# A nanobody against a bacterial DUF5659 domain-containing protein

Target, a bacterial DUF5659 domain-containing protein: MSNKKYAYNYDIEECNQLFKRGVFPIGCGKHNKTGNVFLVFCVSSRYLKVLNDIRFINSQGAENNRTPR

Starting nanobody, numbered sequentially: QVQLQESGGGLVQPGGSLRLSCAASGDTSNVAEYGWYRQAPGHQRELVAVKFSNGVTGYTESVKGRFTISRDNARKMVYLQMNSLKPEDTAVYYCNARDYKLTSGGVRKYDYWGQGTQVTVSS

Predicted structure:
Amino acid sequence: MSNKKYAYNYDIEECNQLFKRGVFPIGCGKHNKTGNVFLVFCVSSRYLKVLNDIRFINSQGAENNRTPR
Amino acid sequence: QVQLQESGGGLVQPGGSLRLSCAASGDTSNVAEYGWYRQAPGHQRELVAVKFSNGVTGYTESVKGRFTISRDNARKMVYLQMNSLKPEDTAVYYCNARDYKLTSGGVRKYDYWGQGTQVTVSS
Repeated sequence: MSNKKYAYNYDIEECNQLFKRGVFPIGCGKHNKTGNVFLVFCVSSRYLKVLNDIRFINSQGAENNRTPR
Repeated sequence: QVQLQESGGGLVQPGGSLRLSCAASGDTSNVAEYGWYRQAPGHQRELVAVKFSNGVTGYTESVKGRFTISRDNARKMVYLQMNSLKPEDTAVYYCNARDYKLTSGGVRKYDYWGQGTQVTVSS
């Protein structure tokens, strides 16, 4: 089993929104084949609450690929 | 690319239990996150539970200790076991899958949603 406490977030705009709300990564890296940067976050209730707020705000301004009704 | 269908909702008394199911089909090989969200009338949709591809789970504070997200990879199923249900848990519950397409030119994010299943907790 790999690391079970951390999430990799490749969405830099979302990560910046997390930073503005006081949620910071514990590390970063690059995908070994594509070079895409990811940030590593501890998966906590605060991370998830703030992430939900960001994703709700983003869904109000622009649709992602698919959204419910 | 990914289709999701929820089931298992219904009417239940406070303190009761329900198990929601989400059947995933299509190309699920690059899904980074599966999640359950809920939306009550007049409220914003909120994240309830998430399971990442590395096996890590997370829960919103109001359901922690009562709800459990799980996945059956062989059956392409995602579950939400809901125990000790309260009237404030009443909502339409949506299954979500988030896929990242990683290329040397950048990252494209894709969210897939089911149609929802109603959970009603009334005294």

Every structure and binding outcome here is a computer prediction, not a measurement.

## Step 1: F52L and L102F

We begin with two nanobody mutations, F52L in CDR2 and L102F in CDR3. F52 rests against the target's A7 and V43, and L102 against its Y10 and H31. The pair is predicted to be strongly deleterious, leaving no reliable model of the complex. Leucine may cover less surface than F52's ring, but we cannot separate the two mutations.

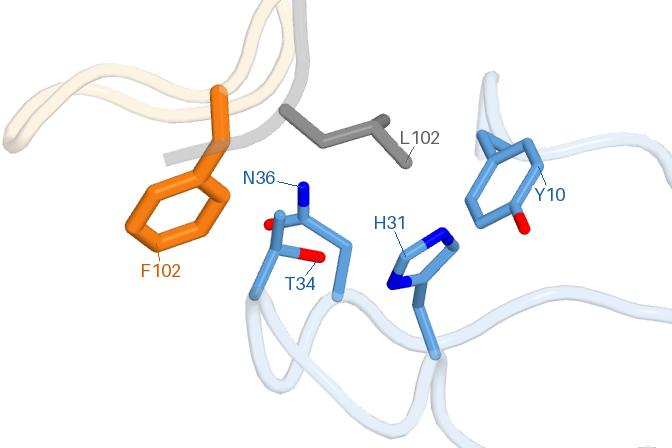
L102F near Y10, H31, T34 and N36, with the old side chain gray, the new one orange and target residues blue. These views use one predicted model apiece and draw its polar contacts as dashes; the text counts only contacts that most of the models share.

## Step 2: G58T

Next, G58T replaces a CDR2 glycine that just brushes the target's V43 and L48. The prediction is strongly deleterious, with no dependable pose. Perhaps there is no room for a side chain, or the backbone needs glycine's flexibility.

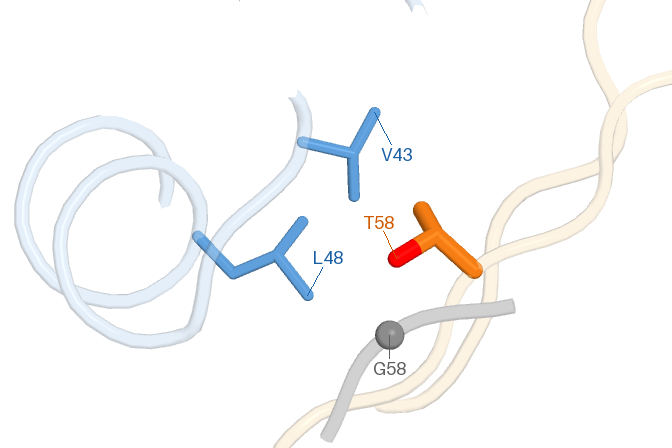
G58T beside target V43 and L48.

## Step 3: Y59L and T103N

Now we combine Y59L and T103N. In CDR2, Y59 grazes the target's L48; in CDR3, T103 makes a backbone hydrogen bond with target N36. The result is predicted to be neutral, so the baseline stays. Both contacts survive, plausibly because one is marginal and the other involves backbone.

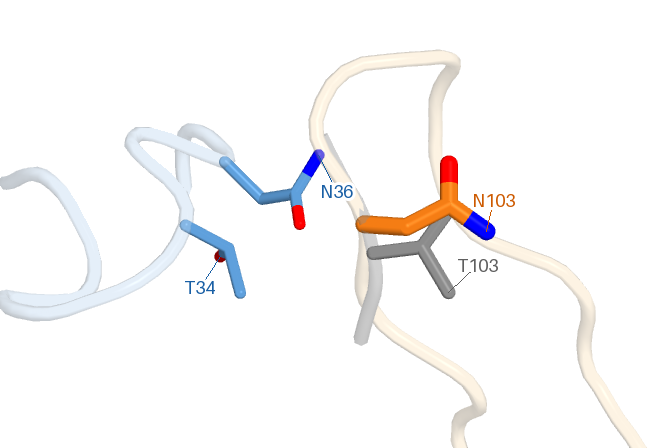
T103N with target T34 and N36.

## Step 4: F52V and Y112N

F52V changes the ring lying against target A7 and V43, while Y112N alters a CDR3 residue with no stable target contact. Together they are predicted to be severely deleterious, and the binding pose becomes uncertain. Two failures now involve shrinking F52, which suggests its bulk matters, though neither isolates it.

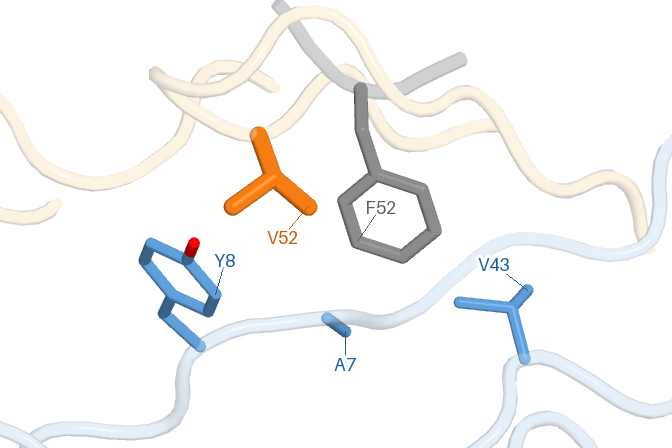
F52V among target A7, Y8 and V43.

## Step 5: G58F

With G58F, we return to the glycine skimming target V43 and L48. This is predicted to be strongly deleterious, and no convincing complex emerges. A large aromatic fails just as a small polar residue did, pointing to space or backbone shape as the constraint.

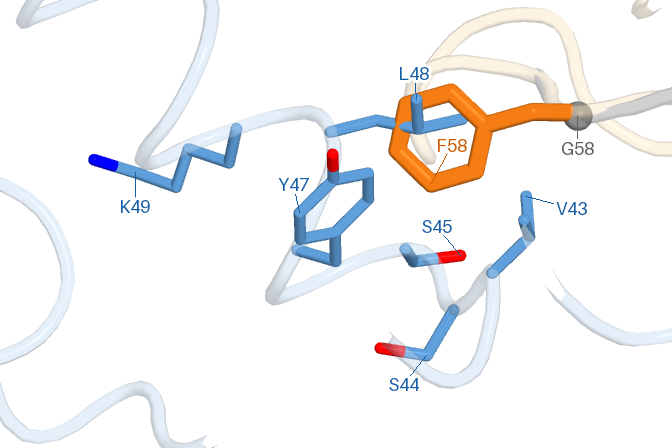
G58F laid onto the earlier pose, near target V43, S45, Y47 and L48.

## Step 6: N54L

N54L replaces a CDR2 asparagine that hydrogen-bonds to the backbone of target Y6. It is predicted to be beneficial and becomes the baseline. Leucine lies against Y8 on the target's strand, and the nanobody's F52 gains contact with target Y47. Burying nonpolar surface against a ring probably outweighs a hydrogen bond that water could also supply.

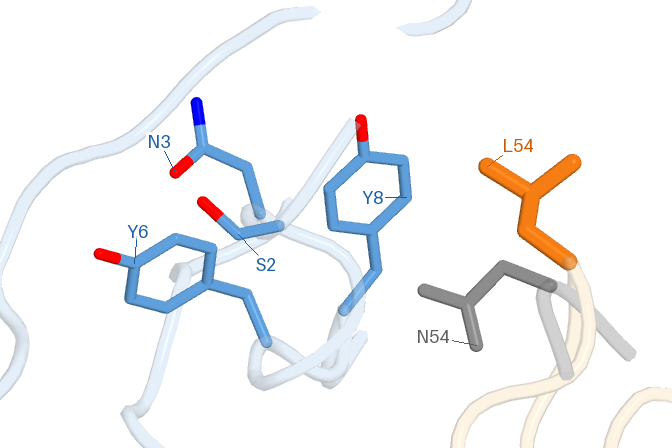
N54L with target S2, N3, Y6 and Y8.

## Step 7: R98P and L102I

Here CDR3 receives R98P and L102I. R98 forms salt bridges with target D11 and E14, but also presses against the positively charged target R55. L102 touches target Y10, H31, T34 and N36. The predicted effect is strongly deleterious, with no trustworthy pose. Proline removes the charge and constrains the backbone, although isoleucine's branching could also contribute.

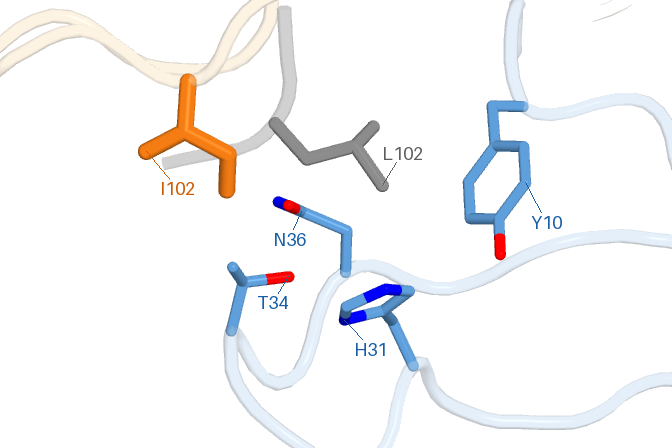
L102I laid onto the earlier pose, among target Y10, H31, T34 and N36.

## Step 8: T57V and L102R

T57V changes a CDR2 residue at the fringe of target V43, and L102R changes the leucine nestled among target Y10, H31, T34 and N36. The combination is predicted to be deleterious, so we keep the baseline.

V57 stays peripheral, R102 hydrogen-bonds to the backbone of target T34 and G35, and the nanobody shifts. Its Y37 gains a hydrogen bond to target R55 and its Y100 meets target D11, but its T103, V107 and K109 lose contacts with target N36, Y10 and D11, respectively. The new contacts apparently do not repay that disruption of CDR3.

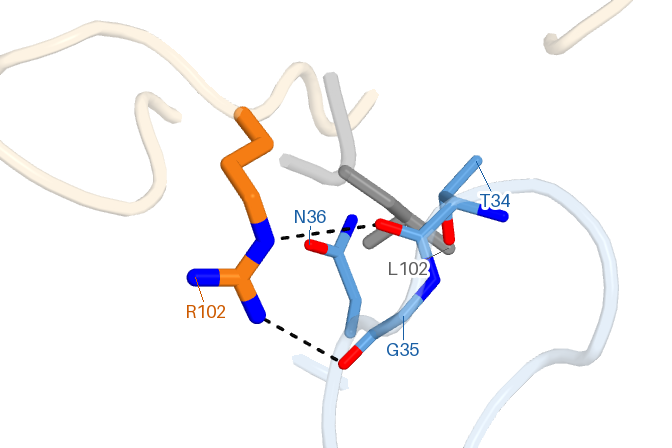
L102R near target T34, G35 and N36, with the old binder laid onto the new pose.

## Step 9: R98W and V107L

R98W replaces the arginine that bridges target D11 and E14 beside R55. With it comes V107L, at a CDR3 valine touching target Y10 and N36. This pairing is predicted to be highly deleterious, and the model cannot place the nanobody reliably. Either lost salt bridges or crowding by leucine could be responsible.

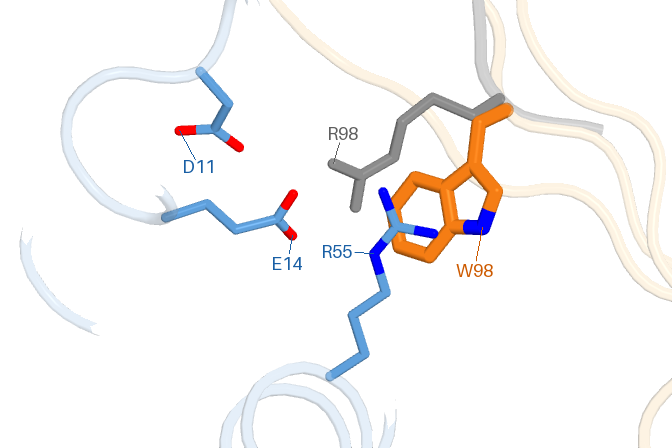
R98W facing target D11, E14 and R55.

## Step 10: V56A and R98W

Now R98W, at the same arginine among target D11, E14 and R55, is paired with V56A, at a CDR2 valine against target K5 and V43. These are predicted to be beneficial, and both enter the baseline.

A56 keeps those contacts, and W98 lies against R55. The nanobody's K109 gains a salt bridge with target E14, its Y100 hydrogen-bonds to target N9, and its V50 meets target L48. Meanwhile its L47 loses a backbone hydrogen bond to target N52, and its L102 leaves target T34. Tryptophan plausibly exchanges charge repulsion for a favorable ring–cation contact, though alanine may share the credit. Suspicion for step 9 now falls on V107L.

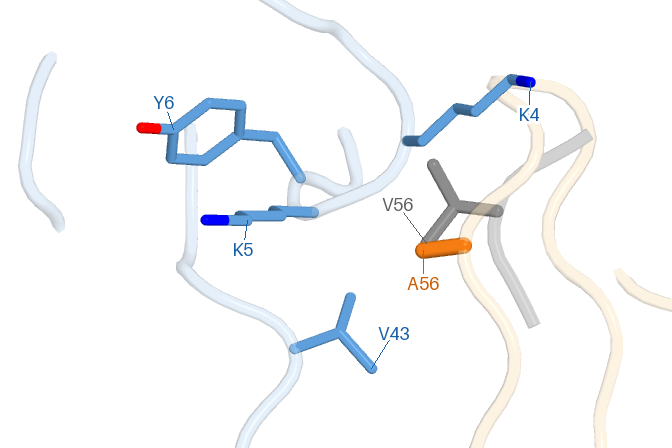
V56A beside target K4, K5, Y6 and V43.

## Step 11: F52Q and Y110Q

F52Q and Y110Q replace two aromatics: F52, against target A7, V43 and L48, and CDR3's Y110, against target R66. The change is predicted to be strongly deleterious, yielding no credible pose. Polar glutamine probably suits F52's hydrophobic patch poorly, but losing Y110 may also matter.

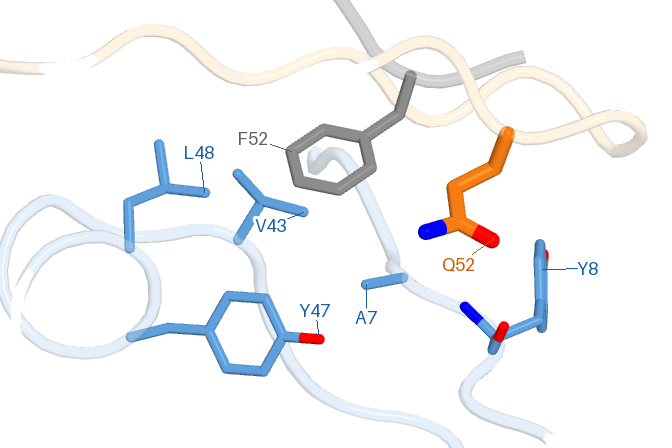
F52Q among target A7, Y8, V43, Y47 and L48.

## Step 12: Y59G and L102F

Y59G removes the tyrosine grazing target L48, and L102F replaces the leucine against target Y10 and H31. The predicted effect is beneficial, and we carry both forward.

G59 remains marginal, F102 settles against target N36, and the pose moves. The nanobody's Y100 trades its hydrogen bond to target N9 for bonds to the backbone of target Y8 and Y10, while its K109 gains a backbone hydrogen bond with target D11. Its K64 and T103 lose hydrogen bonds to target S45 and N36. Better seating of CDR3 may explain the gain, which we cannot assign to either mutation. Since F102 is tolerated here, F52L looks the likelier problem in step 1.

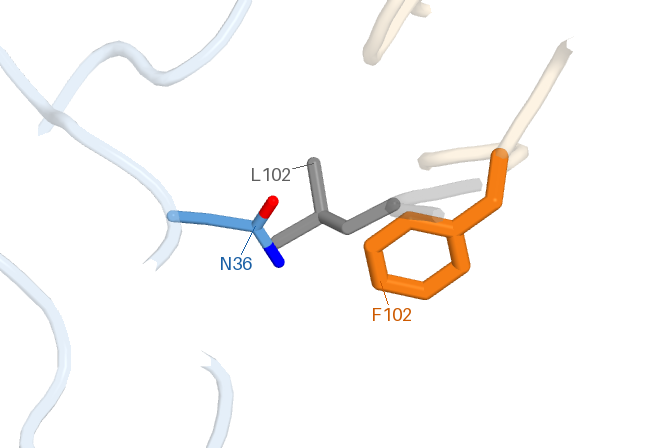
L102F against target N36, with the old binder laid onto the new pose.

## Step 13: Y100F

Y100F removes only a hydroxyl, from the CDR3 tyrosine that leans on target Y10 and hydrogen-bonds to the backbone of target Y8 and Y10. It is predicted to be severely deleterious, and confidence in the pose collapses. Because the ring remains, we infer that the hydroxyl is an anchor.

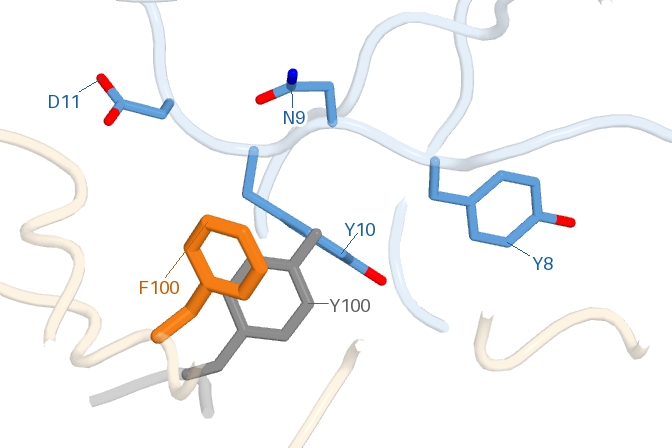
Y100F beside target Y8, N9, Y10 and D11.

## Step 14: V107L and K109N

Next come V107L and K109N. V107 touches target Y10. K109 has a backbone hydrogen bond with target D11 and a salt bridge with E14, close to the like-charged R55. The prediction is strongly deleterious, with no settled complex. Asparagine cannot form that salt bridge, and V107L was already suspect, so either could be responsible.

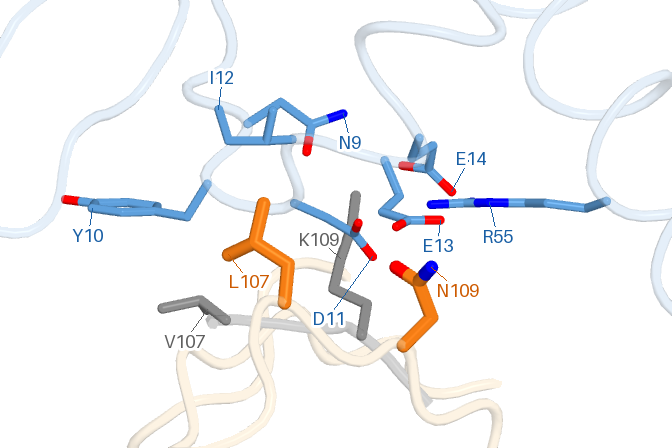
K109N and V107L laid onto the earlier pose, near target Y10, D11, E14 and R55.

## Step 15: K109H

K109H changes only the lysine engaging target D11 and E14. This is predicted to be strongly deleterious, leaving the pose unresolved. Histidine, like asparagine, is shorter and largely uncharged, so reaching E14 with a positive charge probably matters.

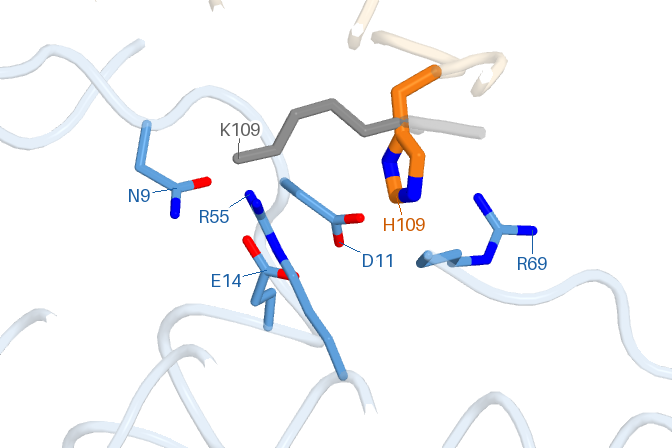
K109H with target N9, D11, E14 and R55.

## Step 16: L54D and W98R

L54D replaces the leucine against target N3 and Y8, and W98R restores arginine in place of the tryptophan against target R55. A strongly deleterious effect is predicted, without a reliable pose. Arginine was tolerated in earlier baselines, so burying aspartate against Y8 may be the larger cost, though renewed repulsion from R55 could contribute.

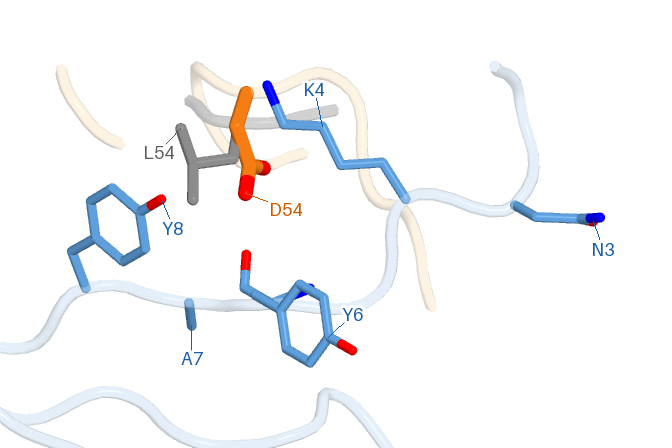
L54D near target N3, Y6, A7 and Y8.

## Step 17: G58S and Y100E

G58S alters the glycine skimming target L48, and Y100E the tyrosine bonded to the backbone of target Y8 and Y10. They are predicted to be strongly deleterious, with no dependable complex. Both positions have already resisted single mutations, and glutamate would bring a negative charge near target D11.

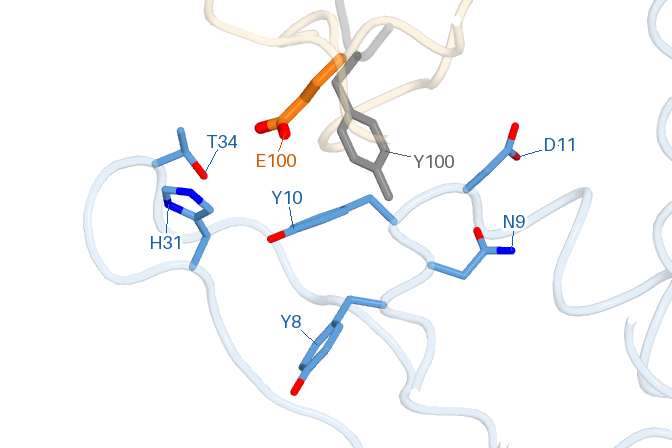
Y100E near target Y8, N9, Y10 and D11.

## What this target wants

The best design is the baseline from step 12, carrying N54L, V56A, Y59G, W at position 98 from R98W, and L102F. It is predicted to bind far better than the start, with a confidently modelled interface.

Final nanobody: QVQLQESGGGLVQPGGSLRLSCAASGDTSNVAEYGWYRQAPGHQRELVAVKFSLGATGGTESVKGRFTISRDNARKMVYLQMNSLKPEDTAVYYCNAWDYKFTSGGVRKYDYWGQGTQVTVSS

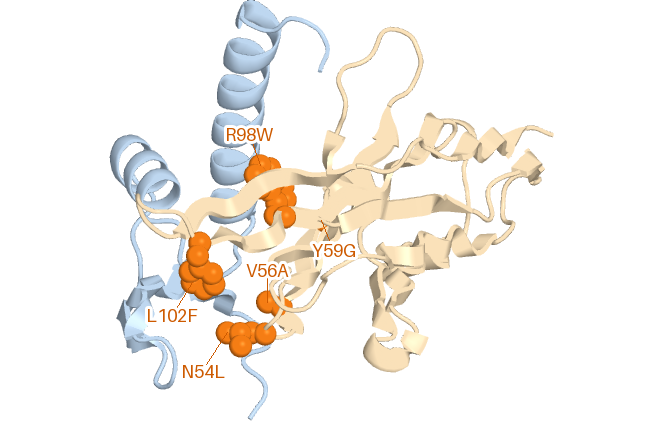
The final complex, with the target pale blue, the nanobody pale orange and side chains that differ from the start as orange spheres.

In CDR2, the predictions favor nonpolar contacts: F52 against target A7, V43, Y47 and L48, leucine at 54 against target Y8, and a small residue at 56 beside target K5 and V43. Position 58 should stay glycine, whereas 59 appears permissive.

In CDR3, they favor Y100, whose hydroxyl appears to grip the target backbone, and K109, whose charge reaches target E14. V107 rests on target Y10, and the nanobody's R108 pairs with target D11. Aromatics at 98 and 102 sit well against target R55 and N36, although each arrived with a partner mutation. Elsewhere, the nanobody's E33 pairs with target R55, and its framework residues Y37, Q44 and L47 meet the target helix at N52 and F56, contacts that no mutation tested.

The predictions argue most directly against adding a side chain at 58, removing Y100's hydroxyl or replacing K109 with a shorter, neutral residue. On the weaker evidence of paired mutations, they also disfavor smaller or polar residues at 52, aspartate at 54, proline at 98, arginine at 102 and leucine at 107.